# Mutating an antibody Fv against the toxin YoeB

The starting design was an antibody Fv modelled against YoeB, a toxin from candidate-phyla bacteria.

Target sequence: MIEIVYSRSFLKDAKHLPAATQTKLADVIVLLSIHPFDTRLHTKKLSGELTGYFSCRITRDWRVIFLFHDKDTIELLAVGHRKDMYR

Starting design: VH: QVQLVQSGAEVKKPGASVKVSCKASGYTFTSYLMNWVRQAPRQGLEWMGMIFPGNGDTRYAQKFKDRVTMTRDTSTSTVYMELSSLRSEDTAVYYCARQPVVIHPGALDYWGQGTLVTVSS VL: DIVMTQTPLSLSVTPGQPASISCRSSESLERSPGSYSLYWYLHKPGQPPQLLIYLLDNRFSGVPDRFSGSGSGTDFTLKISRVEAEDVGVYYCMQSYGGRSTFGGGTKVEIK

Predicted structure:
């Protein structure tokens, strides 16, 4: 099981999600801790100014941004709507 | 309303096993981790391990890893903790406790009522 | 395992007076800037433990505002601004990094 580290920014974002999205986010976080590249997550390596970061999906419209500290640790950095995530 | 209801008190002899149940209600069972914590007489709280009910994955405290097994039944929303090779030192109250992963992550926010297990010859 | 050390072992407090409980971890609990996996619980006689404070300084739902958490690095404090009779019990700090939790040894709070 991969350790999940919660950034302050992520915790702040998560509190403002719709309740249904928060429920789905719980499932995503657990799946990240087991298989971060599971096809259901649609995990993508980011490029440009976000090189070194990854994204995955909660739903079609909602994304999590994260990074690996090492092979056994993920830090959750942000969660939000896909149109706002890469500012 | 979140509730965790545990099975009743048990008396066991040294060398036996005990299996304590914890039935969850009032929330999505597979979206929260479940932890087991015990307290021996005149002692503090001691974390034993946790299970993710969604897939059955477990993590055990080093002290217990060779004697404890945690399982779940998603159809009944119930988690089980089995402790084998019981000793008198295992006399304690055993609690299940829910752990959220989104809001208040890592906290043990709701606890069962506790199950007294007494190990005596 | 991360060792959590609580002081004092017990407190005897006049009703309405403040109380302060210290907790020290054997290593830093800050894995991300400003984010601490530190928790406080109250265990009253005859009841299961109850969550008071999560993630260093956040009060759980229904917890009175006379309870506050603070700290940094390895040193943490729970304060009760005005102790009431219902606050009697044993207080525990807990850390939860690495998916492995450990509790402090407890601090008993009594009314004198």
């Amino acid at each position: 099981m991969i350790e999940i580290v919660y950034s302050r920014s992520f915790l702040k974002d998560a509190k403002h999600l719709p309740a249904a999205t928060q429920t789905k986010l719980a499932d995503v976080i657990v799946l990240l801790s087991i298989h971060p590249f599971d096809t259901r997550l649609h995990t993508k390596k980011l490029s440009g100014e976000l090189t070194g970061y990854f994204s995955c999906r909660i739903t079609r419209d909602w994304r999590v941004i994260f990074l690996f500290h090492d092979k056994d640790t993920i830090e959750l950095l942000a969660v939000g709507h896909r149109k706002d995530m890469y500012r | 309303q979140v509730q965790l209801v545990q099975s009743g008190a048990e008396v066991k002899k040294p060398g036996a096993s005990v299996k304590v149940s914890c039935k969850a209600s009032g929330y999505t069972f597979t979206s929260y981790l479940m932890n087991w914590v015990r307290q021996a007489p005149r002692q503090g709280l001691e974390w034993m391990g946790m299970i993710f009910p969604g897939n059955g994955d477990t993590r055990y405290a080093q002290k217990f890893k060779d004697r404890v097994t945690m399982t779940r039944d998603t159809s009944t929303s119930t988690v089980y903790m089995e402790l084998s090779s019981l000793r008198s030192e295992d006399t304690a109250v055993y609690y299940c406790a829910r752990q959220p992963v989104v809001i208040h992550p890592g906290a043990l926010d709701y606890w069962g009522q506790g199950t007294l297990v007494t190990v005596s010859s | 395992d991360i060792v959590m050390t609580q002081t004092p072992l017990s407190l005897s407090v006049t009703p309405g007076q403040p109380a302060s409980i210290s907790c020290r971890s054997s290593e830093s609990l800050e894995r991300s800037p400003g984010s601490y996996s530190l928790y406080w619980y109250l265990h009253k006689p005859g009841q299961p433990p109850q969550l008071l404070i999560y993630l260093l300084d956040n009060r759980f739902s229904g917890v009175p505002d006379r309870f506050s958490g603070s700290g940094s690095g390895t040193d943490f404090t729970l304060k009760i601004s005005r102790v009431e009779a219902e606050d009697v019990g044993v207080y525990y700090c807990m850390q939860s990094y690495g998916g492995r939790s450990t509790f402090g040894g407890g601090t008993k709070v009594e009314i004198k």

All structures and effects on binding were computed, not measured. Numbering is sequential along each chain; antibody residues are marked heavy or light, and unmarked residues belong to YoeB.

CDR-H3 supplied a hydrophobic centre: heavy V101, V102, I103 and P105 lay against the target's Y6, L11, K15, Q22, L25 and A26, and heavy F52 of CDR-H2 met V30. Polar contacts surrounded them, including a salt bridge from light R31 to E3 and a hydrogen bond from heavy S31 to D27. Each mutant was built from and compared with the best design so far, called the template.

## 1. Heavy F52L

Heavy F52 rested on V30 in a target helix. With leucine there, the Fv was predicted to bind far more tightly and became the template. Heavy L52 touched M1, V30 and I34, and heavy M50 also reached M1. A smaller, branched side chain probably fitted this aliphatic patch better than a flat ring.

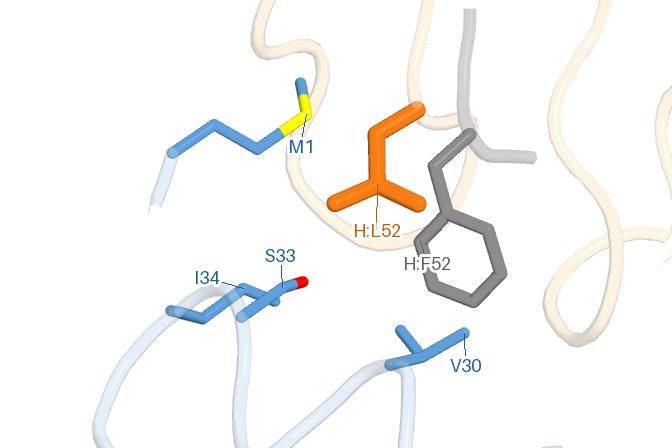
Heavy F52L beside M1, V30 and I34, with the old side chain gray, the new one orange and target residues blue. Throughout, dashed lines are the polar contacts of just the one model drawn; the text counts only contacts that most of the models share.

## 2. Heavy P105W/light G98H

Heavy P105 sat against Y6 and L11, while the backbone of light G98 hydrogen-bonded to E3. Predicted binding was greatly reduced. No reliable pose emerged; tryptophan may have crowded the centre, but the two effects could not be separated.

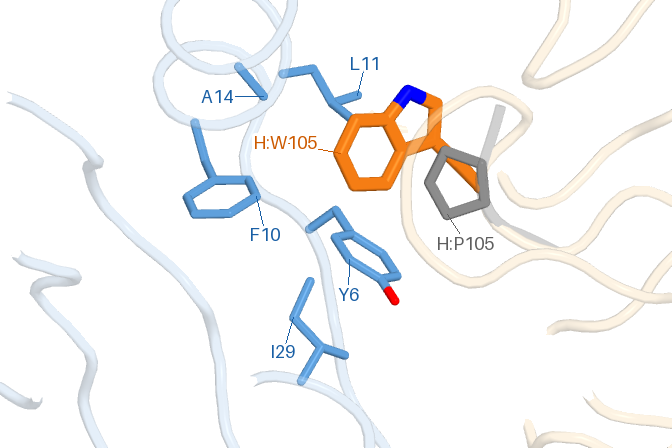
Heavy P105W with target Y6, F10 and L11.

## 3. Heavy I103M

In the template, heavy I103 touched Q22. Predicted binding was essentially unchanged, and isoleucine stayed. Methionine reached K15 as well as Q22, but brushing another flexible, polar side chain apparently added little.

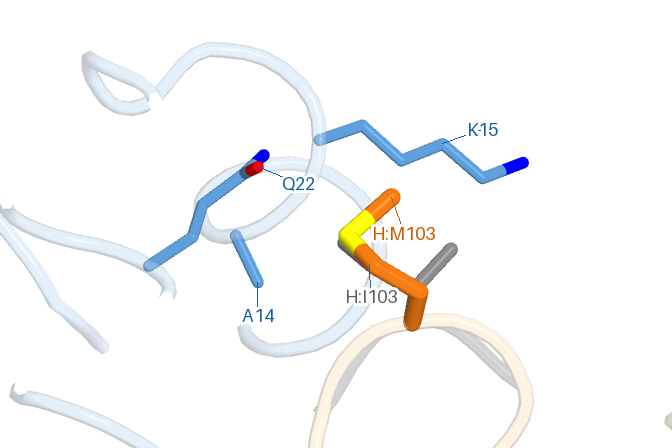
Heavy I103M with target A14, K15 and Q22.

## 4. Light L55V

Light L55, in CDR-L2, leaned on L11. By the model, the mutant was about as likely to bind as the template. The shorter valine only grazed L11, and heavy M50 lost M1, suggesting that neither contact was essential.

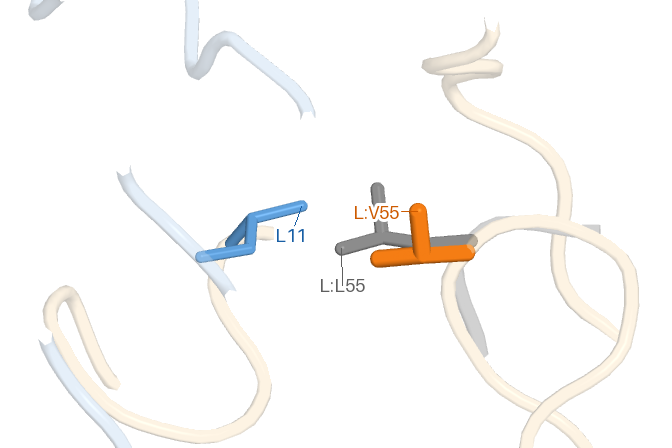
Light L55V beside target L11.

## 5. Heavy S31N

Heavy S31, in CDR-H1, hydrogen-bonded to D27. The mutation left predicted binding about the same. Asparagine kept that bond and added contact with A26, so either neutral donor seemed adequate.

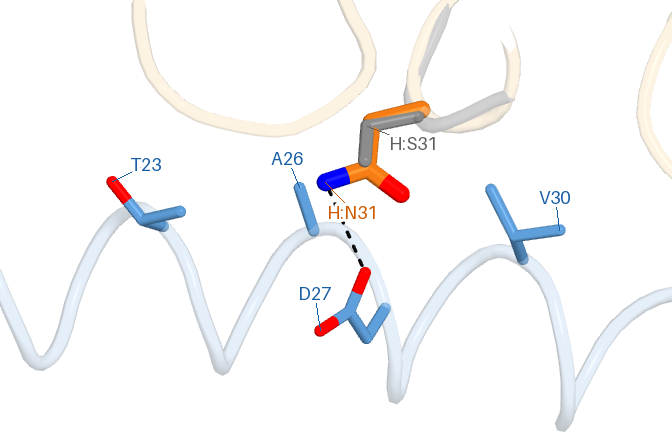
Heavy S31N near target A26 and D27.

## 6. Heavy S31D/light Y54R

Heavy S31 bonded to D27, whereas the framework residue light Y54 scarcely reached K15. This mutant was predicted to bind far more weakly. It could not be placed with confidence. Either mutation might have caused repulsion, since aspartate would face acidic D27 and arginine basic K15.

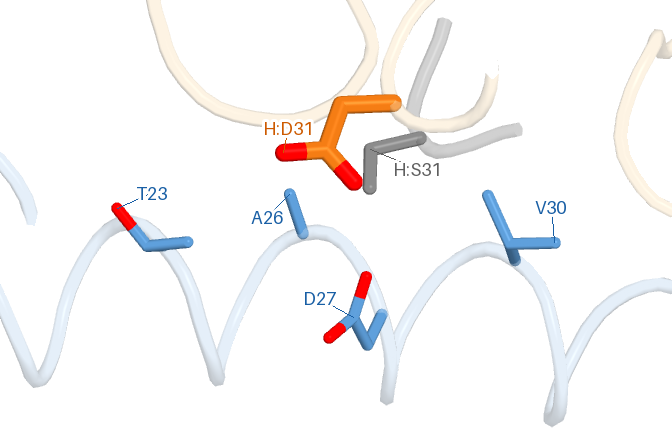
Heavy S31D with target T23, A26 and D27.

## 7. Heavy P105M

The ring of heavy P105 nestled against Y6 and L11. Replacing it alone sharply reduced predicted binding. The pose was uncertain, but because methionine is also hydrophobic, proline's compact shape or its restraint of the loop probably mattered.

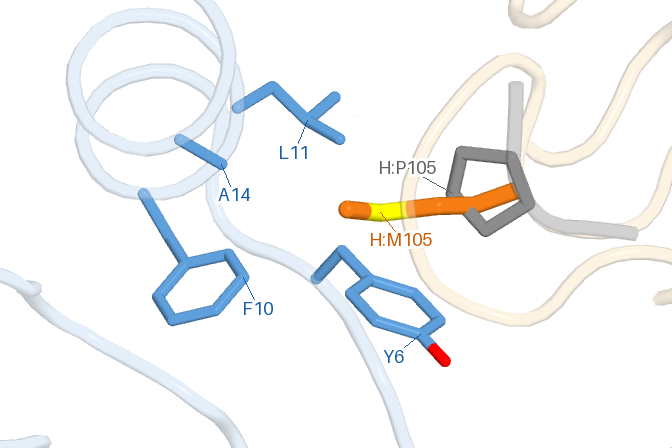
Heavy P105M among target Y6, F10, L11 and A14.

## 8. Heavy I103L/light S35V

Heavy I103 touched Q22, and light S35, in CDR-L1, hydrogen-bonded to the Y6 backbone. Predicted binding improved, and both mutations entered the template. Leucine retained Q22, valine traded the hydrogen bond for packing against R8 and L11, and light S32 lost contact with S7. Added nonpolar burial could explain the gain, although neither mutation was tested alone.

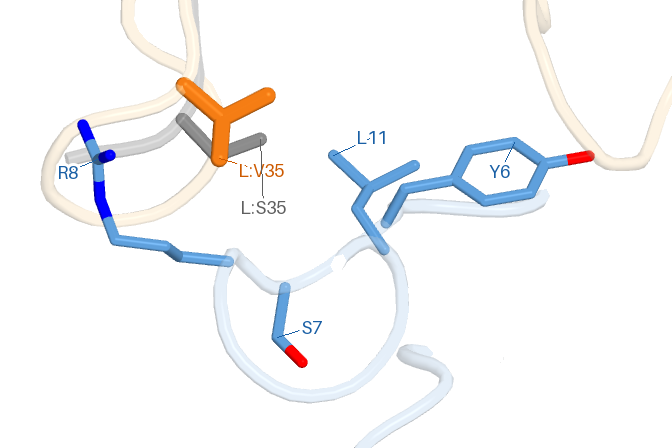
Light S35V with target Y6, R8 and L11.

## 9. Heavy S31R/light S32V

Heavy S31 and light S32 hydrogen-bonded to D27 and E75, respectively. Predicted binding hardly moved, and both serines stayed. Arginine formed a salt bridge with D27 and lay along T23 and A26; valine touched E75 without bonding, and heavy M50 lost M1. Gains and losses may have cancelled.

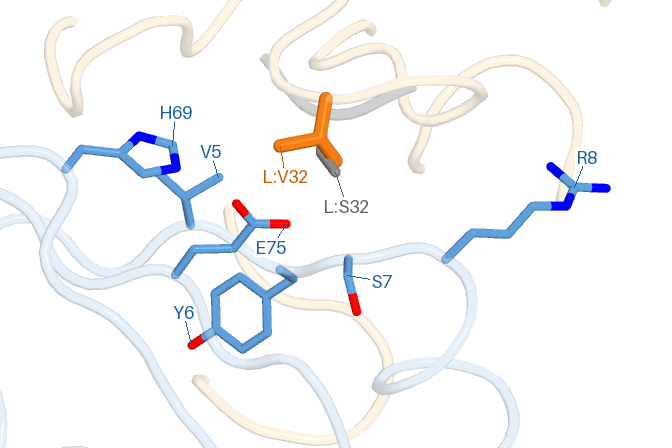
Light S32V near target V5, S7 and E75.

## 10. Heavy V102L/light G98R

Heavy V102 contacted L25 and A26, and light G98, in CDR-L3, bonded to E3 through its backbone. The model found the mutant about equally likely to bind. Leucine met F10, Q22, L25 and I29, while arginine kept the backbone bond and rested against E3. Heavy L33 gained M1 and heavy V101 gained V30, so the richer contacts did not explain the flat result.

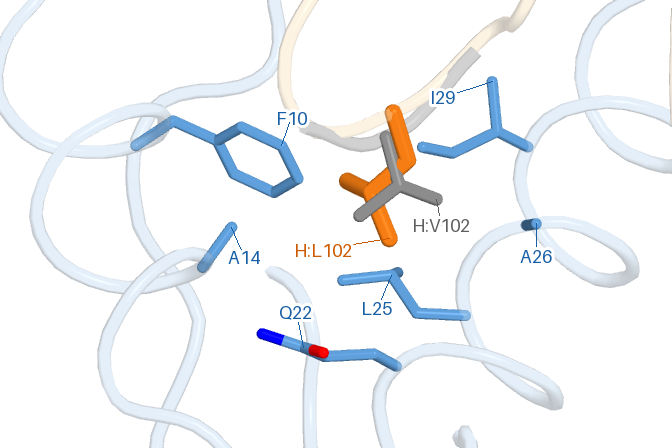
Heavy V102L among target F10, Q22, L25 and I29.

## 11. Heavy S31D/L103I

Heavy S31 donated a hydrogen bond to D27, and heavy L103 lay against Q22. The mutant was predicted to bind more weakly. Aspartate touched A26 but put its negative charge close to D27, while the restored isoleucine met K15 and Q22. Repulsion was a plausible cause, though the reversion may have contributed.

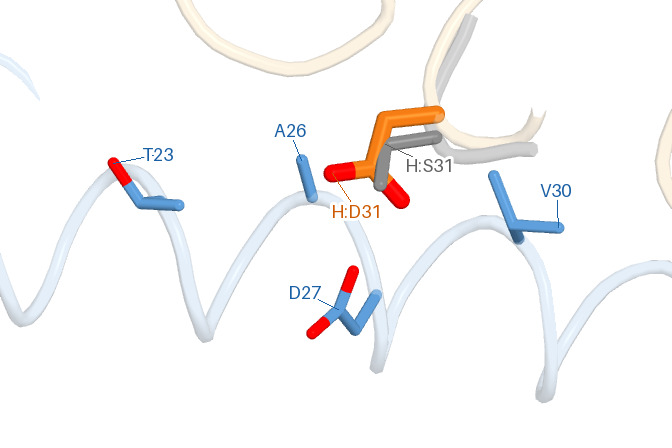
Heavy S31D beside target A26 and D27.

## 12. Heavy P105I

Heavy P105 spanned Y6 and L11. With isoleucine, the Fv was much less likely to bind, by the model. The new side chain kept Y6 but lost L11, again suggesting that hydrophobicity could not replace proline's geometry.

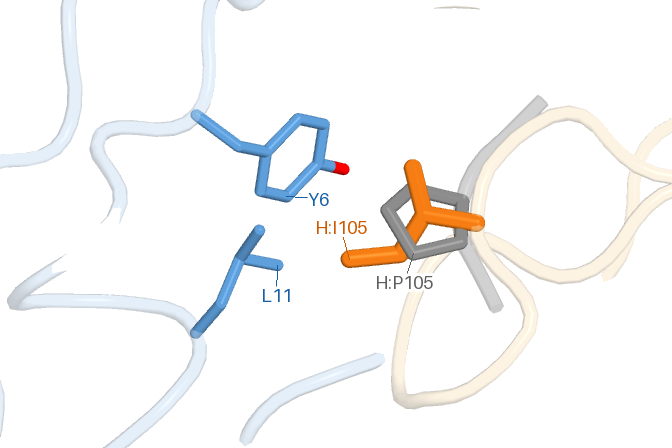
Heavy P105I with target Y6 and L11.

## 13. Heavy L52F/V101S

Heavy L52 covered M1, V30 and I34; heavy V101 touched A26 and I29 and bonded to Y6 through its backbone. Predicted binding fell steeply, and no dependable pose was found. Phenylalanine reversed the first mutant's favorable change, and polar serine may also have suited the nonpolar helix face poorly.

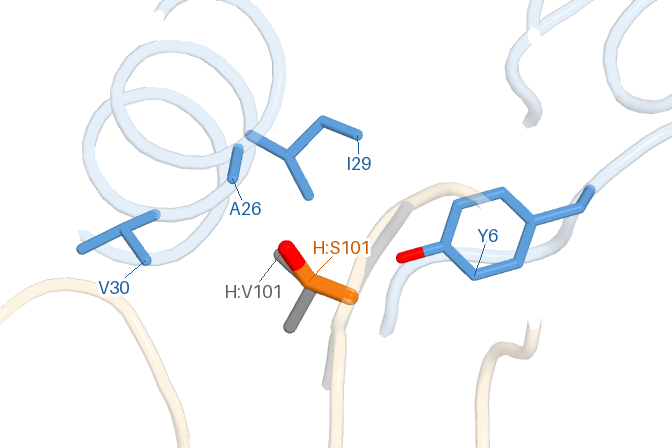
Heavy V101S near target Y6, A26 and I29.

## 14. Heavy P105I/light S32F

Heavy P105 contacted Y6 and L11, and light S32 bonded to E75. Much weaker binding was predicted. The mutant had no trustworthy pose. Heavy P105I had already been very costly alone, so the effect of phenylalanine remained unknown.

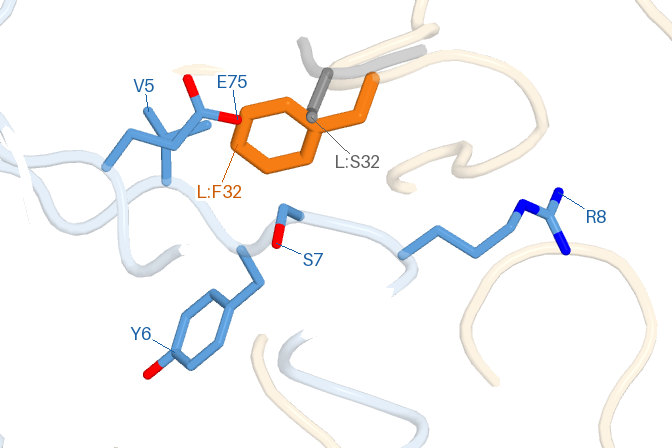
Light S32F, laid onto the template's pose, near target V5, S7 and E75.

## 15. Light G98R

The backbone of light G98 hydrogen-bonded to E3. Predicted binding was effectively unchanged. Arginine lay against E3 without that bond or a salt bridge, and heavy M50 lost M1. Merely placing an opposite charge nearby seemed to offer no net benefit.

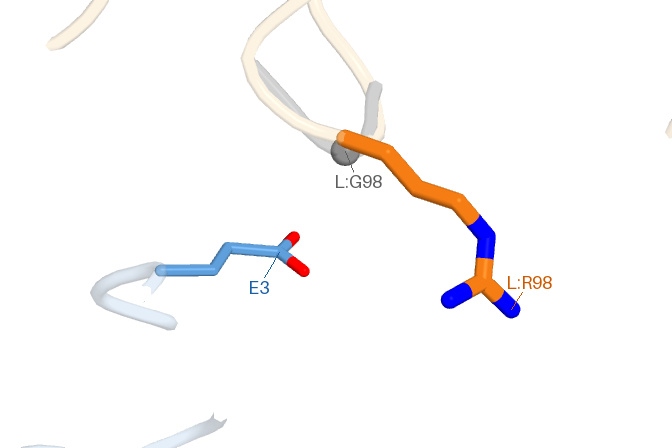
Light G98R beside target E3.

## 16. Heavy G54Y/light S37Y

Neither heavy G54 in CDR-H2 nor light S37 in CDR-L1 touched the target consistently. The mutant was predicted to bind more tightly and became the template. Heavy Y54 covered V30 and I34 and hydrogen-bonded to R40, light Y37 bonded to the Y6 backbone, and heavy L33 gained M1. The long tyrosines probably bridged empty space, although their separate contributions were unresolved.

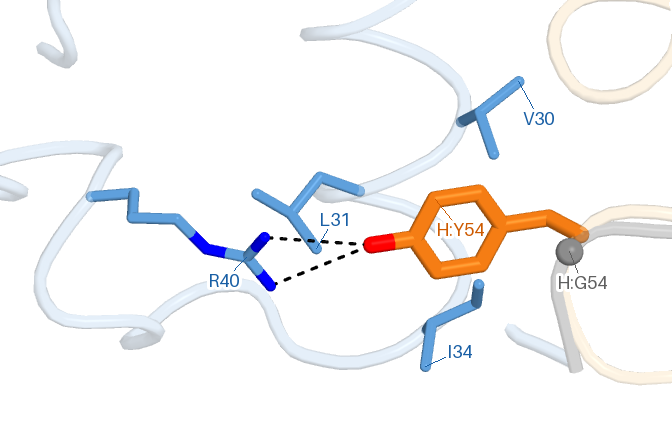
Heavy G54Y with target V30, I34 and R40.

## 17. Heavy N55S/V102L

Heavy N55 touched I34, and heavy V102 met L25 and A26. Predicted binding stayed about level, so the template was kept. Serine retained I34, and leucine added F10, Q22 and I29. Heavy V101 gained V30 and light Y37 settled against Y6, but heavy Y54 lost I34. As in mutant 10, the extra contacts brought no evident advantage, perhaps because valine already sufficed.

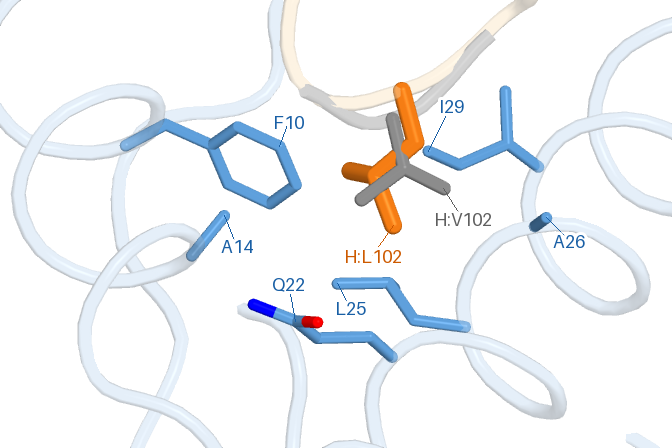
Heavy V102L with target F10, L25, A26 and I29.

## The final design and what YoeB wants from a binder

The best design was mutant 16, carrying heavy F52L/G54Y/I103L and light S35V/S37Y. It had a confidently modelled interface and was predicted to bind far more tightly than the start.

Final design: VH: QVQLVQSGAEVKKPGASVKVSCKASGYTFTSYLMNWVRQAPRQGLEWMGMILPYNGDTRYAQKFKDRVTMTRDTSTSTVYMELSSLRSEDTAVYYCARQPVVLHPGALDYWGQGTLVTVSS VL: DIVMTQTPLSLSVTPGQPASISCRSSESLERSPGVYYLYWYLHKPGQPPQLLIYLLDNRFSGVPDRFSGSGSGTDFTLKISRVEAEDVGVYYCMQSYGGRSTFGGGTKVEIK

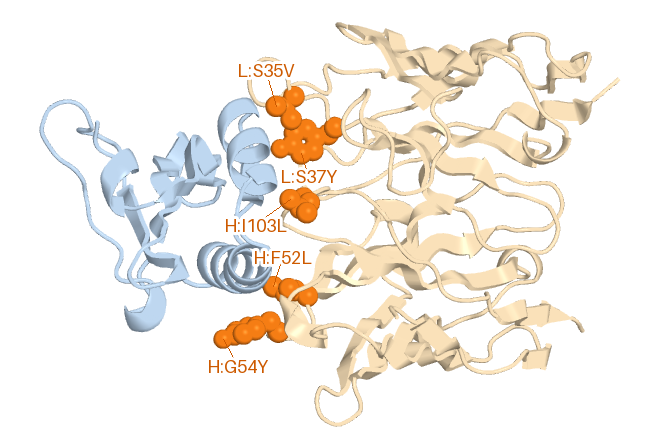
The final complex, with YoeB pale blue, the Fv pale orange and side chains that differ from the start as orange spheres.

The predictions favored a closely fitted hydrophobic centre: proline at heavy 105 against Y6 and L11, aliphatic residues at heavy 101 to 103 along the target's helices, and leucine at heavy 52 against M1, V30 and I34. In paired mutations, they also favored valine at light 35 with leucine at heavy 103, and tyrosines reaching from heavy 54 to R40 and from light 37 to the Y6 backbone.

Around this centre, the target's acidic residues were met by donors or positive charges: light R31 at E3, light S32 at E75, and serine, asparagine or arginine at heavy 31 facing D27. The predictions argued against replacing heavy P105 with larger hydrophobic residues, against phenylalanine at heavy 52 and, less certainly, against aspartate at heavy 31 or serine at heavy 101. Extra contacts alone did not ensure better predicted binding.